Engineer: The target is bacterial large ribosomal subunit protein bL17: MRHRVDGRHFGRTANQRKALLRGLLASLIKYERIETTVAKAKAVKEIADRLVTFGKRGDLHSRRLAFSYLPNKELVRKLFNEIAPRFADRNGGYVRIVRTGFRIKDSAPMAILEFVDYKKPEKEEKKSEQ

The starting minibinder is: GPPRRVIVDLRVRSREEPDGVRVTVEPLSPLRTSRGRPIYLDFSAHRDGKTVEVNFRFYNAAGKLLAEAGLEEDLPDPPVSLELPIAD

This is the structural model for those sequences.
Amino acid sequence: MRHRVDGRHFGRTANQRKALLRGLLASLIKYERIETTVAKAKAVKEIADRLVTFGKRGDLHSRRLAFSYLPNKELVRKLFNEIAPRFADRNGGYVRIVRTGFRIKDSAPMAILEFVDYKKPEKEEKKSEQ
Amino acid sequence: GPPRRVIVDLRVRSREEPDGVRVTVEPLSPLRTSRGRPIYLDFSAHRDGKTVEVNFRFYNAAGKLLAEAGLEEDLPDPPVSLELPIAD
């Protein structure tokens, strides 16, 4: 039986998208670099930048807000204690998108979503100091 | 043969200007295929809201397009690594 409520049908789509994005957000915080579609990367980036801002504030209210987006105590702890402090001198733009190509199966445009300070290869670090 | 992955490390910087954004791109090492052949970089950039979008194109000496990549970053400054599927 079809339920006819325009706002609720749209809201249900928004809830399904929010649940999908929470999984990707958790993976980003855990692994700090993930591969996904460009569309999903853009959506996750918007939320992730906000979460880092909450982590930089560091107060209890900000931690509760972060938990509403990311209901996982271990990952919120990592966000606040490990990730956000790395960006003390940066205001915004903590996560970036690197477009890498298309998925063979369905040609979906793919991207790497990563923190801008991700991975400092030993070769690159040495050359940067020269 | 099948494409091989080539890692390209780039320093991308941006500066706001009256007419838009000025972007510079500096390879951190010589751009070469896995067999040592030169790779030539071209790029274009623009600001889309708060985000700078950079589109990279990589060519061989004959001018054939080898690979493309993109970057979307609000404040380009930290180096970025691109993994490119380049046939050699």

Analyst: All structures and binding changes here are computed, and none is confirmed by measurement.

Engineer: The binder's E73 forms salt bridges with target R90 and R96 and packs against R96 and V116. Would E73→Q be preferred over the starting template?

Analyst: No, the template is predicted to bind far better. The candidate has no reliable bound pose, probably because glutamine lacks the charge to pair with those arginines.

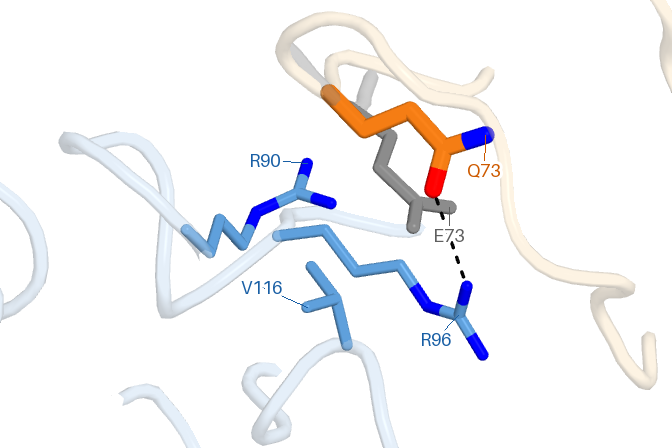
E73→Q is shown near target R90, R96 and V116, with the old side chain gray, the new one orange and target residues blue. The close-ups each come from a single predicted structure, whose polar contacts are dashed; the text counts only contacts that most of the models share.

Engineer: Binder E53 forms a salt bridge with target R99. How would E53→A change engagement?

Analyst: It greatly weakens predicted engagement. No clear binding mode remains, which suggests that this charge pair is an anchor.

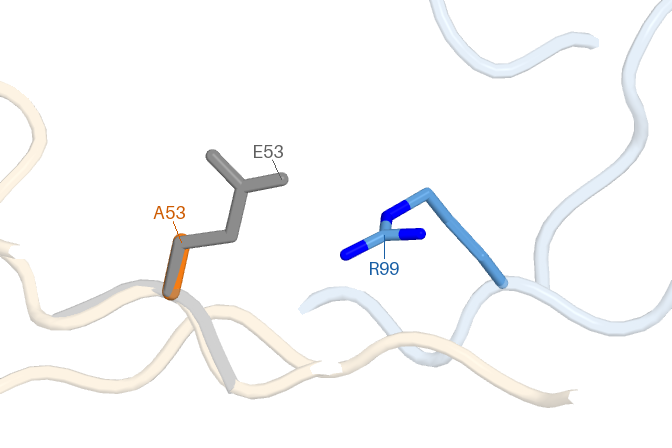
E53→A is overlaid on the template's pose beside target R99.

Engineer: Binder L71 rests against target R96, while E72 pairs with target K42 and R99 and hydrogen-bonds to I97, backbone to backbone. Does binding survive L71→I/E72→A intact?

Analyst: No, predicted binding falls sharply, and the binder's placement becomes uncertain. Losing the salt bridges is a plausible cause, but neither substitution is tried alone.

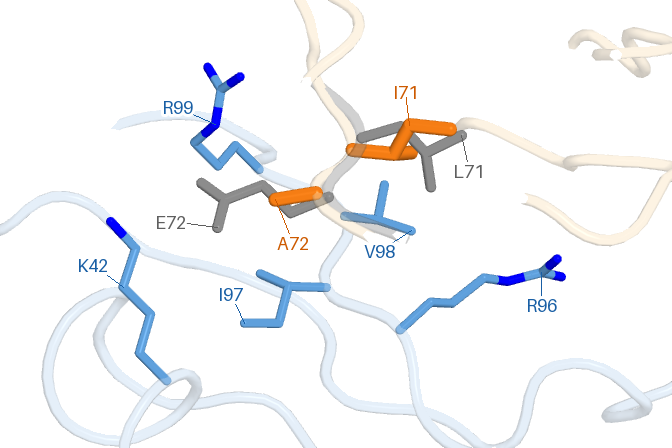
L71→I/E72→A is overlaid on the template's pose near target K42, R96, I97 and R99.

Engineer: Binder V80 packs against target R96. Is V80→Y enhancing, neutral or detrimental for affinity?

Analyst: Detrimental, by prediction. No dependable complex emerges, and tyrosine may be too bulky for this strand position.

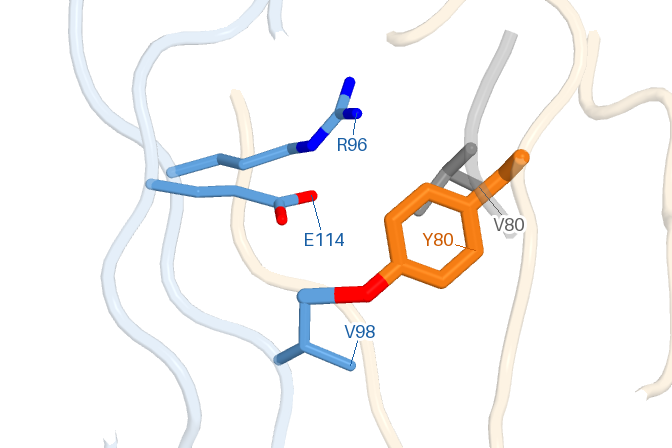
V80→Y is shown with target R96, V98 and E114.

Engineer: Binder E73 bridges target R90 and R96, whereas E83 has no steady target contact. With E73→D/E83→D, is binding increased, decreased or unchanged?

Analyst: Predicted binding is greatly increased, and this becomes the template. D73 keeps the R90 salt bridge and R96 packing but loses the R96 salt bridge and V116 contact. Binder E53 also gains packing against target R99. The shorter acid may seat the strand better, though the two substitutions' contributions cannot be separated.

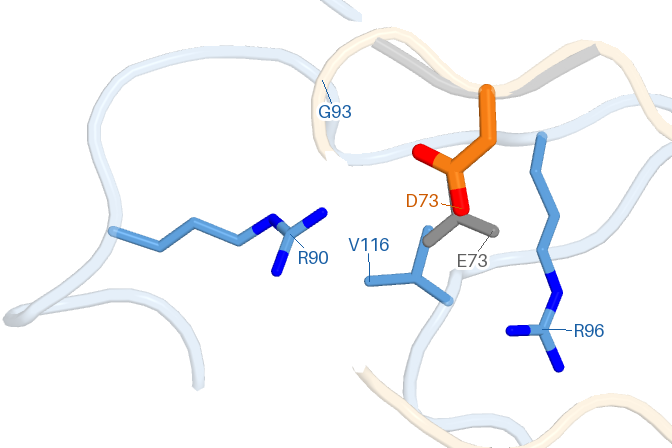
E73→D is shown with target R90, G93, R96 and V116.

Engineer: Binder V80 still lies against target R96. Would V80→W be a step backward?

Analyst: Yes, modelled binding worsens greatly, with no trustworthy pose. As with tyrosine, a large ring seems a poor replacement for compact valine.

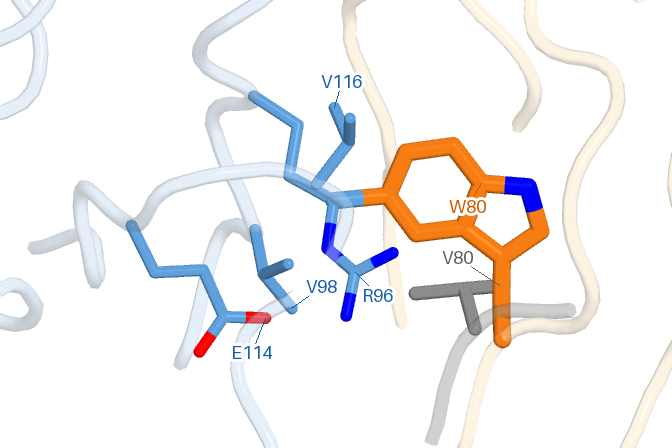
V80→W is shown with target R96, V98, E114 and V116.

Engineer: Binder V54 only grazes target R99, while N55 hydrogen-bonds to it. Would V54→W/N55→E be preferred over the template?

Analyst: No, the template is expected to bind far better, and the candidate's pose is unresolved. An acid near arginine looks attractive, but it could disrupt the hydrogen bond, or tryptophan could disturb the strand.

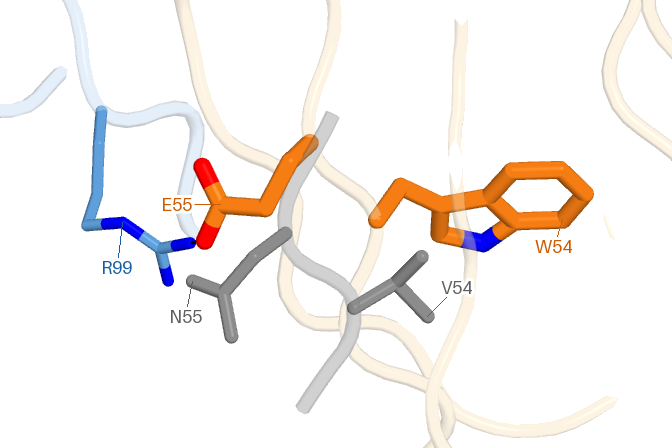
V54→W/N55→E is shown beside target R99.

Engineer: The backbone of binder P79 hydrogen-bonds to target R96. How would P79→W change engagement?

Analyst: It weakens computed engagement severely, leaving no convincing arrangement. Proline's rigidity may hold the backbone in position for that bond.

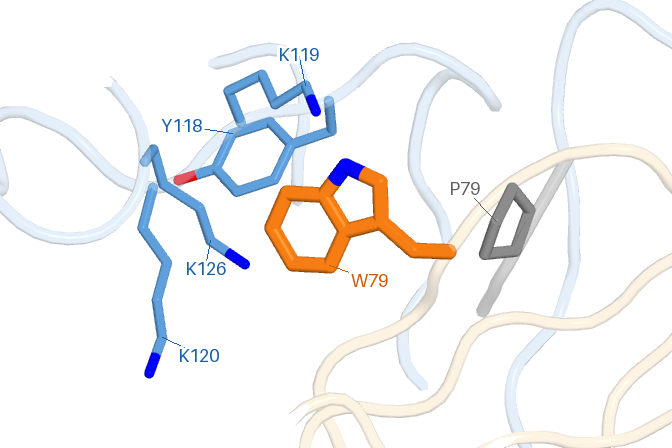
P79→W is shown with target Y118, K119, K120 and K126.

Engineer: In the adjoining binder loop, P78 touches target V116, and its backbone hydrogen-bonds to R96. Does binding survive P78→F intact?

Analyst: Yes, and it is predicted to improve, so F78 joins the template. The backbone bond goes, but phenylalanine packs against target R90, V116 and D117. That broader contact probably outweighs the loss.

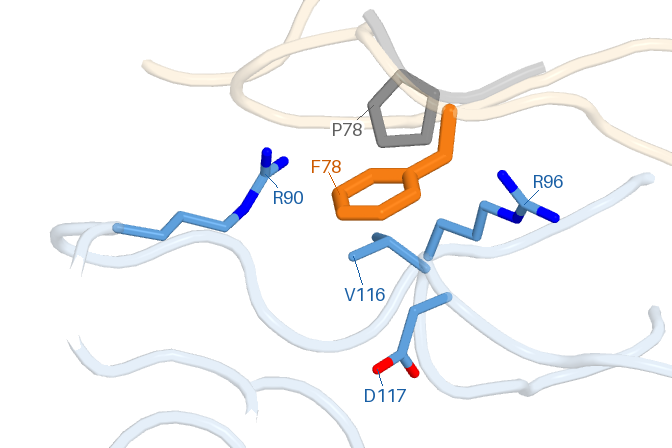
P78→F is shown with target R90, R96, V116 and D117.

Engineer: Binder D74, in the same loop, pairs with target K45, touches G93 and sits near the like-charged D49. Is D74→E/F78→M, which also replaces that new ring, enhancing, neutral or detrimental?

Analyst: Detrimental to predicted affinity. E74 keeps those neighbours and adds a hydrogen bond to the G93 backbone, while M78 touches target V116 and D117 but not R90. The lost ring packing may matter more than the added bond, though either substitution could be responsible.

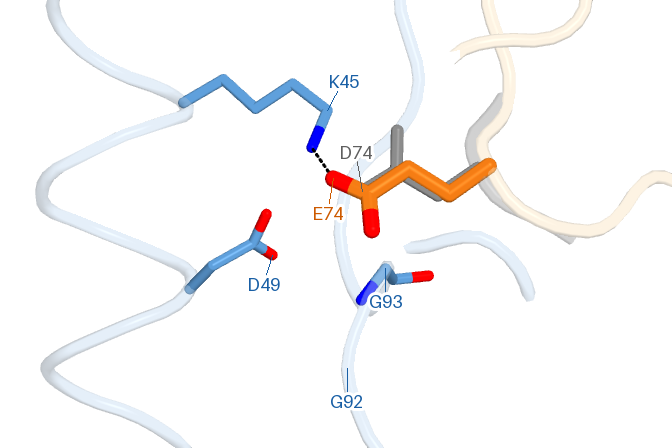
D74→E is shown with target K45, D49, G92 and G93.

Engineer: Binder L71 contacts target R96. Does L71→F leave binding increased, decreased or unchanged?

Analyst: Greatly decreased in the prediction, with no well-defined complex. The flanking binder residues G70 and E72 make backbone bonds to target R99 and I97, and a rigid ring may upset that strand pairing.

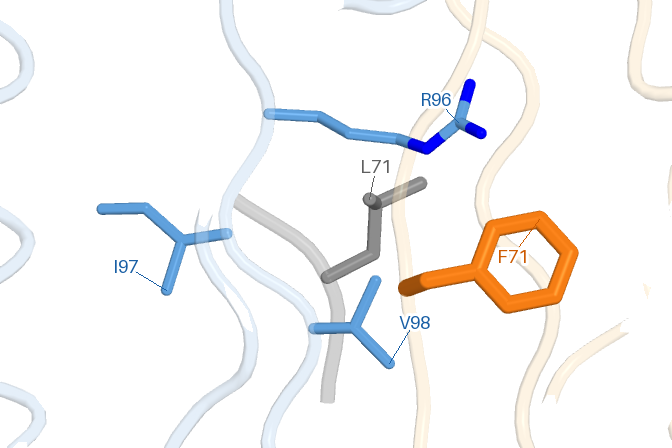
L71→F is shown with target R96, I97 and V98.

Engineer: Binder L75 meets target R90 through packing and a backbone hydrogen bond, and F78 covers R90, V116 and D117. Would L75→D/F78→E be a step backward?

Analyst: Yes, expected binding is far worse, and the binder cannot be placed reliably. The acids remove hydrophobic surface, and E78 might also repel target D117.

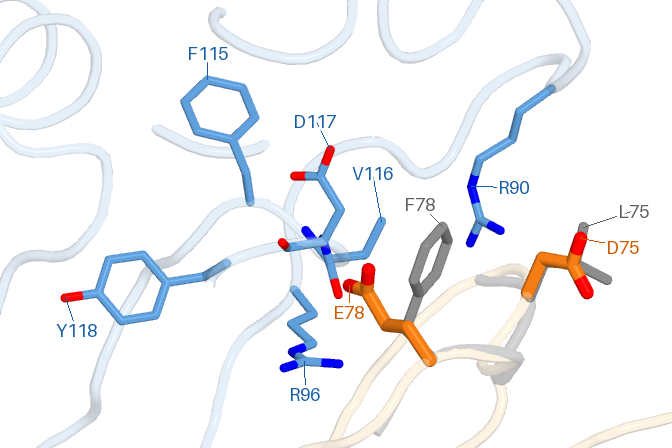
L75→D/F78→E is overlaid on the template's pose near target R90, R96, V116 and D117.

Engineer: Would L71→V/F78→Y be preferred, given that binder L71 leans on target R96 and F78 on R90, V116 and D117?

Analyst: No, the predictions strongly favor the template and give the candidate no settled pose. Valine may reach too little, or tyrosine's hydroxyl may fit poorly, and this pair cannot tell us which.

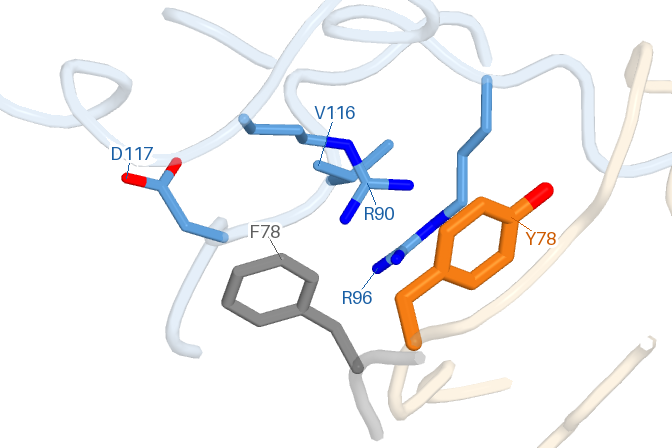
F78→Y is shown with target R90, R96, V116 and D117.

Engineer: Binder L75 contacts target R90, and V80 contacts R96. How would L75→I/V80→Y change engagement?

Analyst: It greatly weakens modelled engagement. Yet I75 keeps the backbone bond and packing with R90, and Y80 touches target V98 as well as R96. The contacts don't explain the drop, although it agrees with the earlier results for rings at 80.

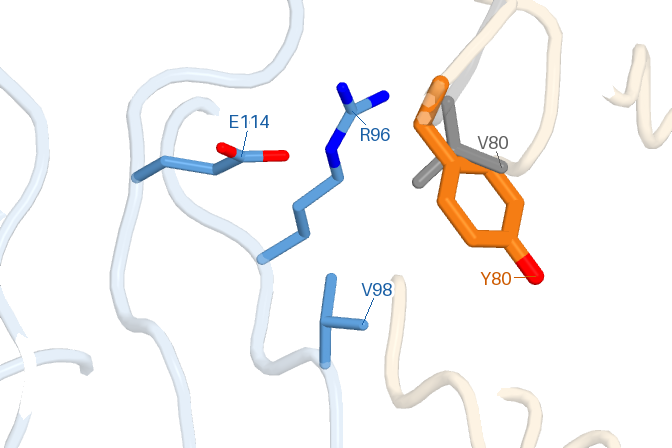
V80→Y is shown beside target R96, V98 and E114.

Engineer: Binder L82 just brushes target V98. Does binding survive L82→I intact?

Analyst: No, it is predicted to weaken sharply. I82 packs against V98 and binder F78 gains contact with target R96, but D73 loses its R96 packing and L75 loses both its bond and its packing with R90. Branching nearer the backbone may shift the binder at that loop's expense.

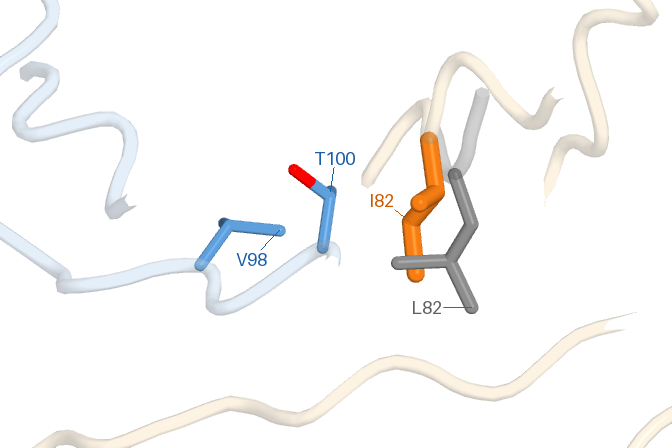
L82→I is shown with target V98 and T100.

Engineer: Binder A69 makes only glancing contact with target R99. Is A69→E enhancing, neutral or detrimental?

Analyst: Strongly detrimental to computed affinity, with no credible pose. Binder E53 and E72 already pair with R99, so another acid may crowd or repel them.

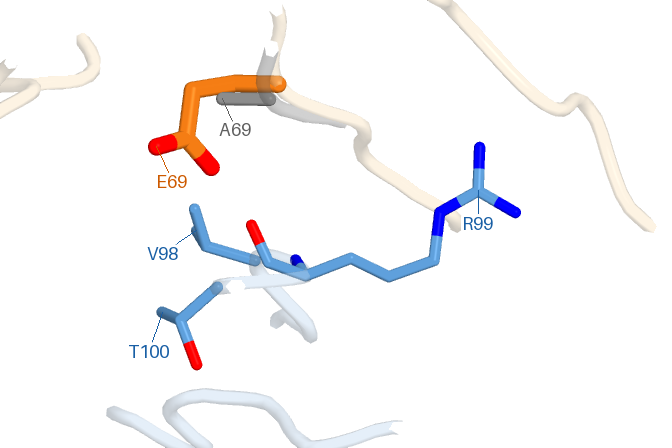
A69→E is shown with target V98, R99 and T100.

Engineer: Binder N55 hydrogen-bonds to target R99, which A69 skims. With N55→Q/A69→W, is binding increased, decreased or unchanged?

Analyst: Predicted binding is much decreased, and the bound geometry is uncertain. Either larger side chain could overcrowd the space around R99.

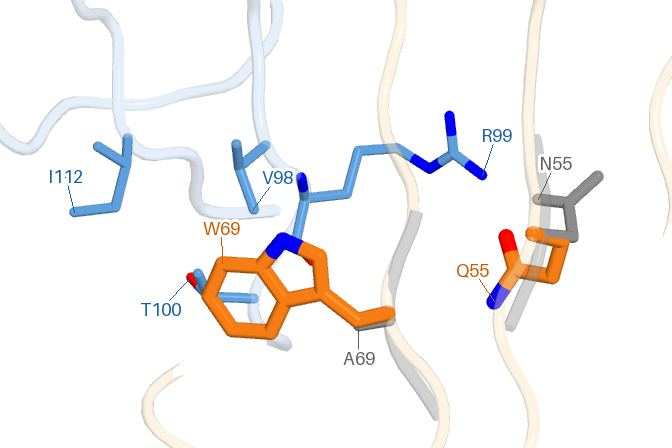
N55→Q/A69→W is overlaid on the template's pose near target V98, R99, T100 and I112.

Engineer: Binder L71 and D73 both pack against target R96, and D73 pairs with R90. Would L71→P/D73→W be a step backward?

Analyst: Yes, a large one by prediction, without a dependable pose. Proline probably distorts the strand and tryptophan cannot form the salt bridge, though their separate effects are unknown.

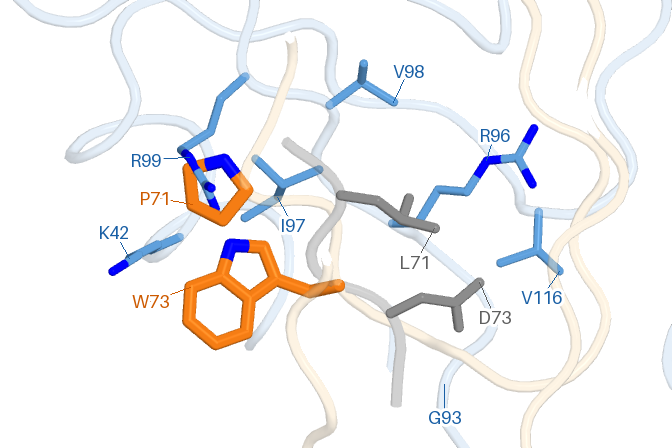
L71→P/D73→W is overlaid on the template's pose near target K42, R96, I97, R99 and V116.

Engineer: Which design is best overall?

Analyst: The one carrying E73→D/P78→F/E83→D, which has a confidently modelled interface and is predicted to bind far better than the start: GPPRRVIVDLRVRSREEPDGVRVTVEPLSPLRTSRGRPIYLDFSAHRDGKTVEVNFRFYNAAGKLLAEAGLEDDLPDFPVSLDLPIAD

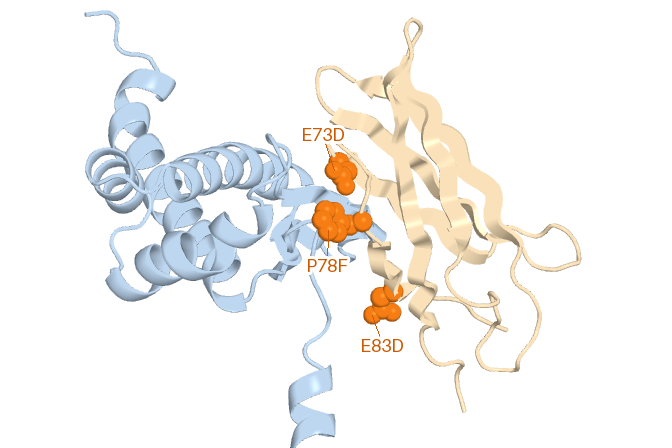
The final complex shows the target in pale blue and the binder in pale orange, with side chains that differ from the start as orange spheres.

Engineer: What does this target want from a binder?

Analyst: The predictions favor a binder strand that pairs its backbone, at G70 and E72, with target R99 and I97, amid well-placed acids. Binder E53 and E72 meet target R99, helped by N55's hydrogen bond. E72 also reaches target K42, D73 meets R90, and D74 meets K45.

They also favor closely fitted hydrophobic packing: binder L71 and compact V80 against target R96, L75 against R90, and phenylalanine at 78 across R90, V116 and D117. Proline at 79 and leucine at 82 are worth keeping.

They argue against removing the charge at binder positions 53 or 73, placing aromatic rings at 71, 79 or 80, or adding acids simply because the site is basic. Every candidate with a new acid at 55, 69, 75 or 78 is predicted to bind far worse, though only the one at 69 is tried alone.